User: The target is a glutaredoxin domain-containing protein from Suessiales: MACVAAMLRVPQRIGAQRVFGRTPAPRFCTSSLPVVEKATSLIKDHGCVIFSKSTCPFCALAKTAIQDDLGAKCHVLELDRDLDFKDMDTLQNHFLSTTGARSVPRVFIGGKFVGGGSEVSELHSSGQLKGMLEKVGAL

The starting minibinder is: MKIIKILERLIEAAEKKDAKKFQKELEKLQKYYEKNEKDEDLEYLAMLAEEILRLLRKGKNDKRFRRYLRVFKKFFEYFERKHMKKYEKLNQ

In silico complex, binder last:
């Protein structure tokens, strides 16, 4: 779960318990947004997921390595075609927080972030990518 | 269009595996890109071309070379179409 806000202590009125202290301003937690929940579910439910833009050549490098060269099963979400701008921006900000960059592709294998297009290409050239995909049943 | 010609010559040089000609045209692309600094598409093309040149110089890893060249050619087609549509609208 990723939050884009500073530390929060939100007063809660459920039951008899209270949290005392500075009342922090509510902060936006990206993991509670519908598009982020969708992306989290895709990462959990598929052995391989590529978050992509249809015109990005580095996304094409990742797809070529995984789908064309290795023939792996990999779910692709095309941010620029499958999402509106607000959801795309929200998801890319979420990836900034959780992976260190907004850029596509964002590639997940076995629920773990493995990199962008260049990193996937290097894993493929070294022979490591095939084994990673086999472990999760994508091959 | 000057940039389209440079990109075409890059593809030609790569297909002939002519690293010297490829490097010469890449330098022209880089100079053009610096003058059009905020063009993300040209940045992608330059980055792909730099790796293609590296692969040409090594003379190994033919599969990676073919992948990068294939992706470069597809992205050039996209760039060319996008550029032509922009030109048509400005002349209309």

Where do they meet?

Model: Binder helices 3 and 4 cover a largely nonpolar target patch formed by Pro57, Phe58, Ala60 and Leu61, with target Thr55, Thr64 and Asp69 around it. Every structure and every effect on binding here is a computational judgment of a predicted interface, not a measurement.

User: R67T in the binder: good idea or bad idea for binding?

Model: Good idea; predicted affinity rises. On binder helix 4, Arg67 lies against target Thr64 and forms a salt bridge with target Asp69, whereas threonine only grazes target Leu61. Binder Lys63 takes over the bridge, which may make the long arginine dispensable. This mutant becomes the baseline.

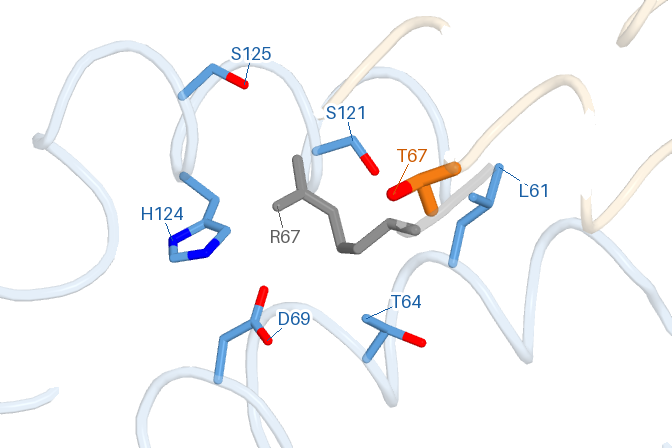
R67T near target Leu61, Thr64 and Asp69, with the old side chain gray, the new one orange and target residues blue. Dashes in these pictures mark polar contacts in a single prediction; the text follows the consensus of the predictions, so the two can differ.

User: Does L48N lose or gain affinity relative to that baseline?

Model: It loses a great deal of predicted affinity. Leu48, on binder helix 3, rests on target Pro57 and Phe58. The mutant cannot be placed reliably, so its contacts are unknown, but a polar amide probably suits those nonpolar rings poorly. Leucine stays.

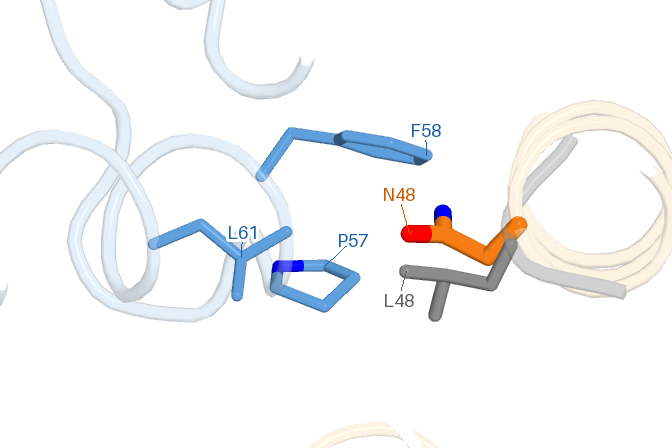
L48N beside target Pro57, Phe58 and Leu61.

User: Is N61D an improvement in binding?

Model: Yes, a large predicted improvement. Asn61, in a binder loop, has no consistent partner, while aspartate hydrogen-bonds to target Ser125. A carboxylate is a strong acceptor for a serine hydroxyl and may anchor the loop. Asp61 joins the baseline.

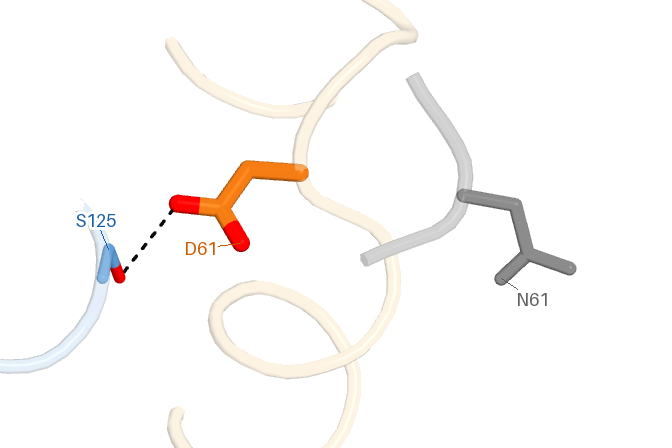
N61D with target Ser125.

User: Is Y44D a good idea or a bad one?

Model: A good one; modelled affinity rises. Tyr44 on binder helix 3 touches target Cys56, Pro57 and Phe58, and aspartate keeps only Pro57. Binder Leu48 also leaves that proline, but binder Phe75 gains target Thr55, Cys56 and Ala60. Removing the bulky tyrosine may let helix 4 settle closer. The substitution is kept.

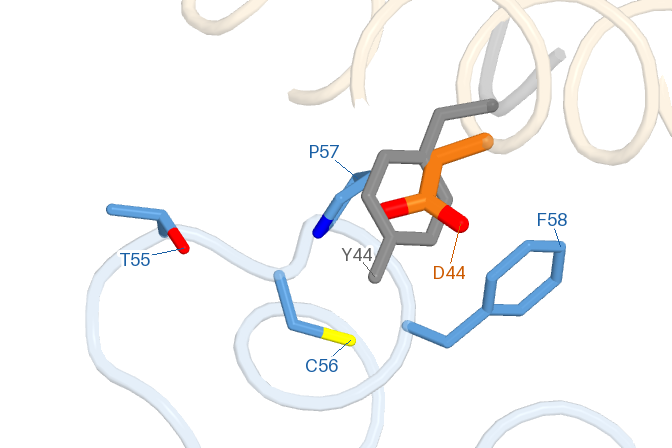
Y44D with target Cys56, Pro57 and Phe58.

User: Do L48F, Y68H and V71I together lose or gain affinity?

Model: They gain predicted affinity. Binder Leu48 reaches only target Phe58, whereas phenylalanine spans Pro57, Phe58 and Leu61. On binder helix 4, His68 keeps the tyrosine's contact with target Leu61 but drops Ser121, and Ile71 covers target Pro57, Ala60 and Leu61 as valine does.

Elsewhere, binder Glu40 pairs with target Lys53, binder Glu51 hydrogen-bonds to target Ser118, and binder Met47 eases off target Phe58. Fuller coverage of the patch may help, though no single substitution can take the credit. All three carry forward.

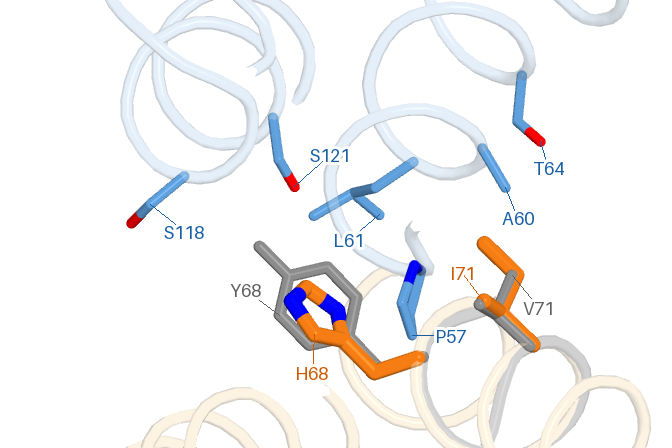
V71I and Y68H with target Pro57, Ala60, Leu61 and Ser121.

User: Does D44R improve binding?

Model: No, it is a predicted regression. Binder Asp44 sits against target Pro57; arginine lies against target Cys56 and brings its positive charge near target Lys53. Binder Glu51 also loses target Phe58 and Ser118. Repulsion between like charges is a plausible cause, and the baseline keeps aspartate.

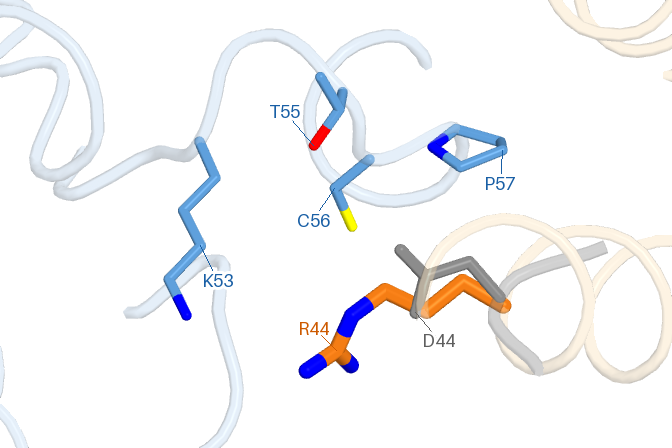
D44R with target Lys53, Cys56 and Pro57.

User: L69V: good or bad for binding?

Model: Neither, really; computed binding holds steady. Although position 69 is on binder helix 4, neither leucine nor valine there keeps in contact with the target. The baseline is unchanged.

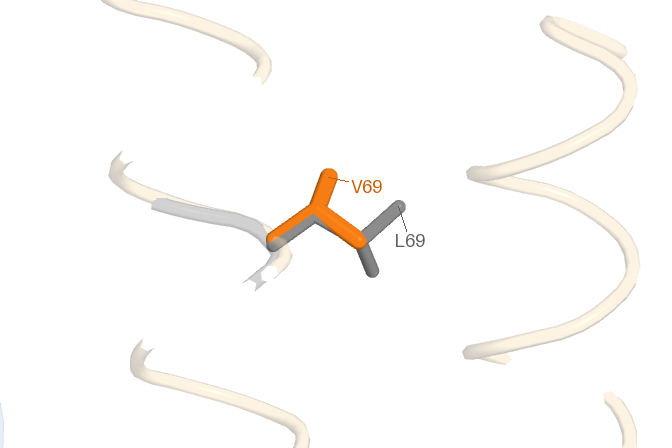
L69V on the binder.

User: Does R54K lose or gain affinity?

Model: Neither gain nor loss is predicted. Arg54 on binder helix 3 just brushes target Ser118, and lysine gives up that touch, which apparently contributes little. Arginine stays.

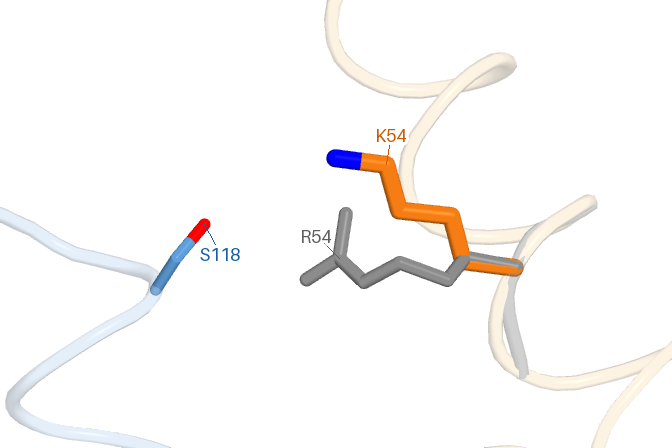
R54K with target Ser118.

User: Is the mutant with F48N, R64S and R70G an improvement?

Model: No, a large predicted regression, with no dependable placement on the target. In the baseline, binder Phe48 covers target Pro57, Phe58 and Leu61. Arg64 on binder helix 4 hydrogen-bonds to the target's Ser118 backbone and Ser121 and lies along Glu122, while binder Arg70 skims target Thr64.

Asparagine at 48 is already damaging in place of leucine, and serine probably lacks the reach of Arg64, but their shares cannot be separated. None is kept.

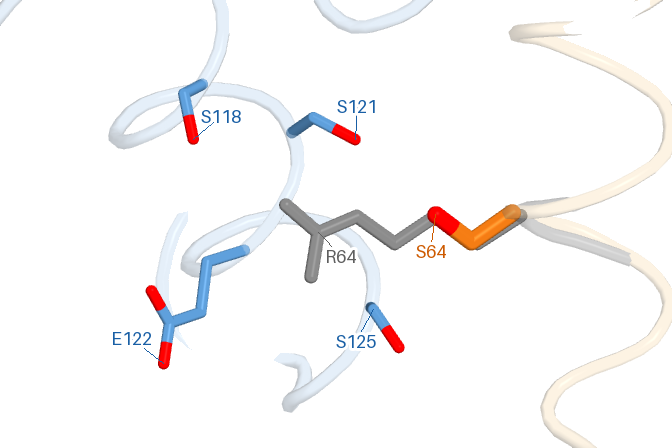
R64S with target Ser118, Ser121 and Glu122.

User: What about D61G, R64K and F75M together, good idea or bad?

Model: Bad idea; predicted binding drops sharply. Binder Gly61 loses the hydrogen bond to target Ser125. Binder Lys64 makes none of the arginine's hydrogen bonds and merely grazes target Ser121, Glu122 and Ser125. Binder Met75 keeps target Thr55 and Pro57 but loses Cys56 and Ala60. Several anchors seem to weaken at once, despite a new hydrogen bond from binder Asp41 to target Thr55. The baseline stands.

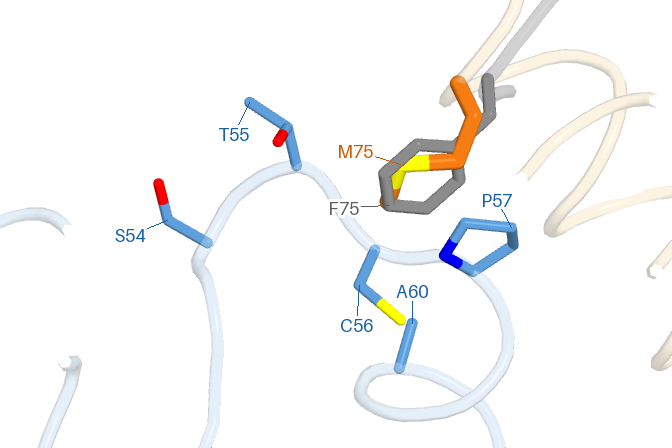
F75M with target Thr55, Cys56, Pro57 and Ala60.

User: Is affinity gained or lost with M47L?

Model: Neither, by the prediction. On binder helix 3, both nonpolar side chains make only glancing contact with target Phe58. Binder Tyr78 slips off target Thr55 at no evident cost. Methionine remains.

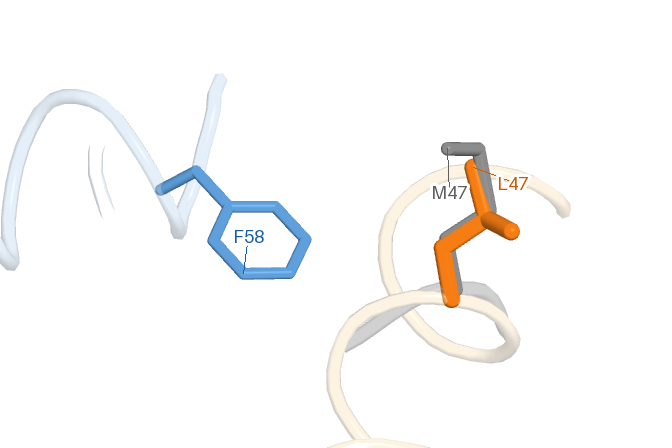
M47L beside target Phe58.

User: Do D61T, R70H and I71F improve binding?

Model: No, modelled binding regresses. Binder Thr61 lacks the bond to target Ser125, and binder His70 loses a faint touch on target Thr64. Binder Phe71 keeps target Ala60 and Leu61 but trades Pro57 for Thr64, and binder Glu51 loses its contacts. The missing loop bond, the bulkier ring or both could be responsible. These substitutions are dropped.

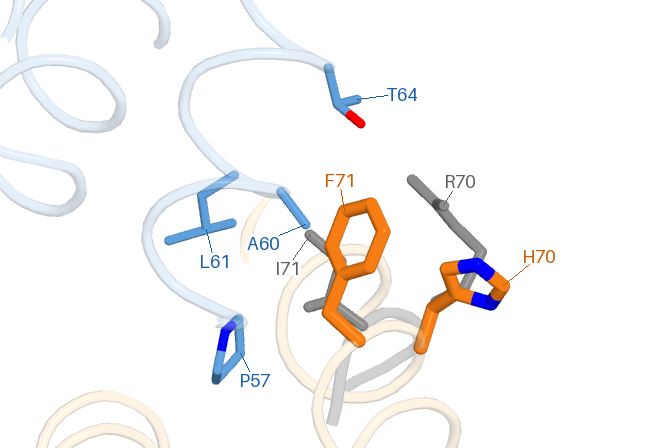
I71F and R70H with target Pro57, Ala60, Leu61 and Thr64.

User: Is F48V a good idea?

Model: A bad one; expected affinity falls steeply. Binder Val48 still touches target Pro57 and Leu61 but misses Phe58. The salt bridge from binder Glu40 and the hydrogen bond from binder Glu51 vanish too, and new contacts with target Thr64 and Asp69 do not compensate. Being nonpolar seems insufficient here without the reach to meet target Phe58. Phenylalanine stays.

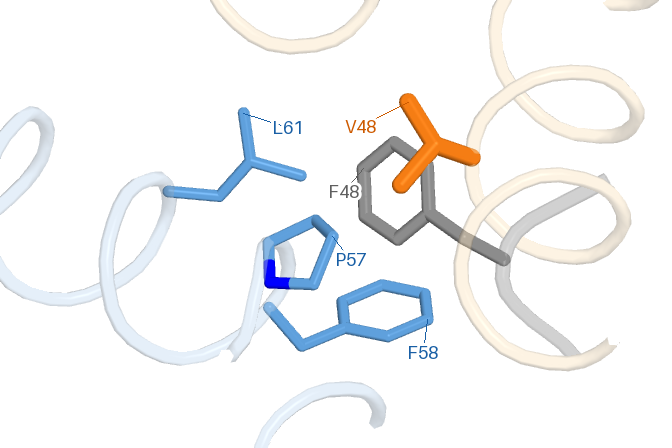
F48V with target Pro57, Phe58 and Leu61.

User: Does I4F lose or gain affinity?

Model: Predicted affinity is about the same. Position 4 is on binder helix 1, where neither side chain engages the target, so the baseline keeps isoleucine.

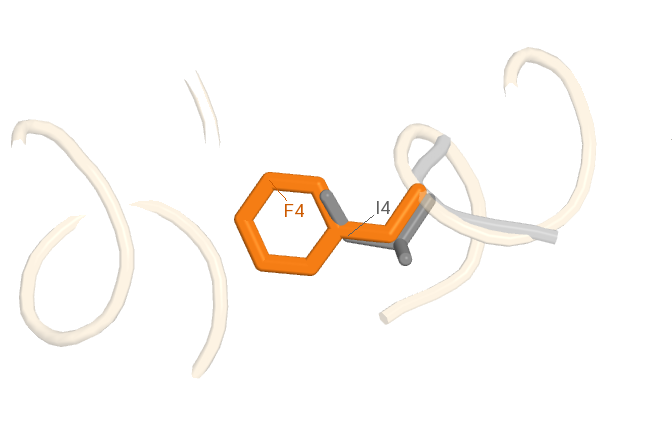
I4F on the binder.

User: Is K82R an improvement?

Model: No; computed binding is neither better nor worse. This swap on binder helix 4 preserves the charge, and neither residue has a lasting target contact. Lysine remains.

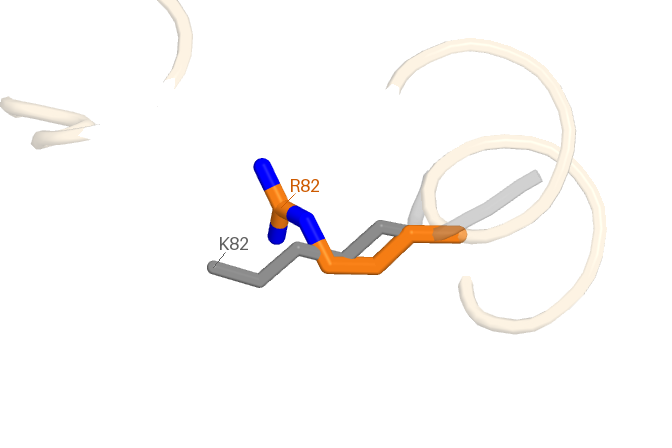
K82R on the binder.

User: D41S, D44E and R54E together: good or bad?

Model: Neither; predicted binding holds level. On binder helix 3, Ser41 and Glu54 give up light touches on target Thr55 and Ser118, respectively, and binder Glu51 leaves target Phe58. Binder Glu44 retains the aspartate's charge and its contact with target Pro57, which may be why it is tolerated. The baseline stays as it is.

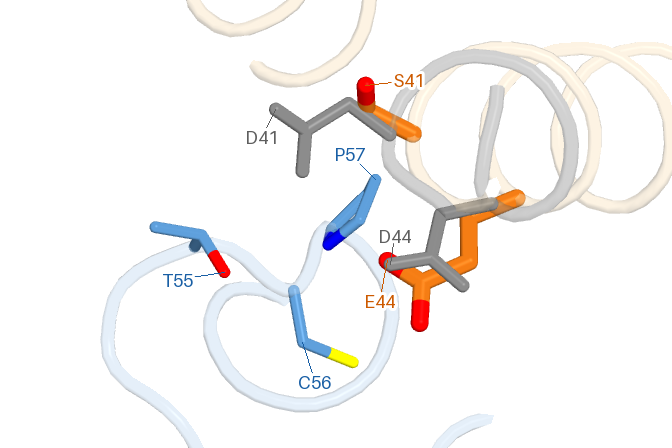
D44E and D41S with target Thr55, Cys56 and Pro57.

User: Does K31R gain affinity or lose it?

Model: No gain or loss is expected. On binder helix 2, neither lysine nor arginine holds a contact with the target, and the substitution is not kept.

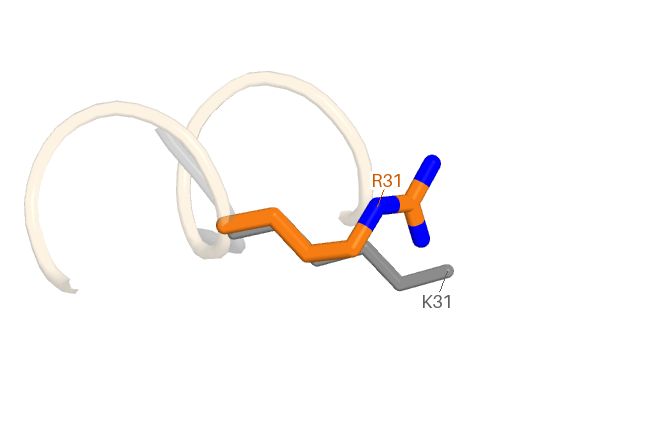
K31R on the binder.

User: Which design is best overall, and what does this target want?

Model: The best carries Y44D, L48F, N61D, R67T, Y68H and V71I. Its interface is modelled with confidence, and it is predicted to bind far better than the starting design: MKIIKILERLIEAAEKKDAKKFQKELEKLQKYYEKNEKDEDLEDLAMFAEEILRLLRKGKDDKRFRTHLRIFKKFFEYFERKHMKKYEKLNQ

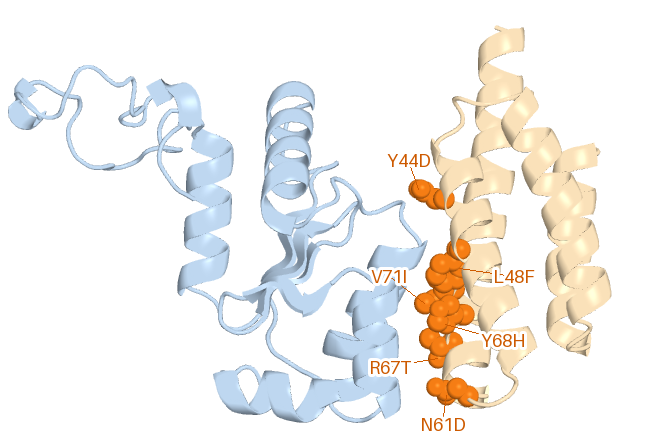
The final complex, with the target pale blue, the binder pale orange and side chains that differ from the start as orange spheres.

The predictions favor nonpolar cover over target Pro57, Phe58, Ala60 and Leu61, supplied by binder Phe48, Ile71 and Phe75, with His68 alongside. The evidence is clearest at binder position 48, which needs a large hydrophobic side chain; 71 and 75 change only in combinations, so their preferences are less certain.

Around that core, they favor polar partners: binder Asp61 for target Ser125, binder Arg64 for target Ser118 and Ser121, binder Glu51 for target Ser118, and binder Glu40 for target Lys53. Of these, only Asp61 is tested alone. They also prefer an acidic residue at binder position 44 and threonine over arginine at 67.

The things to avoid in the binder, by these predictions, are a small or polar residue at 48, a positive charge near target Lys53, and combinations that strip the hydrogen bonds from 61 and 64.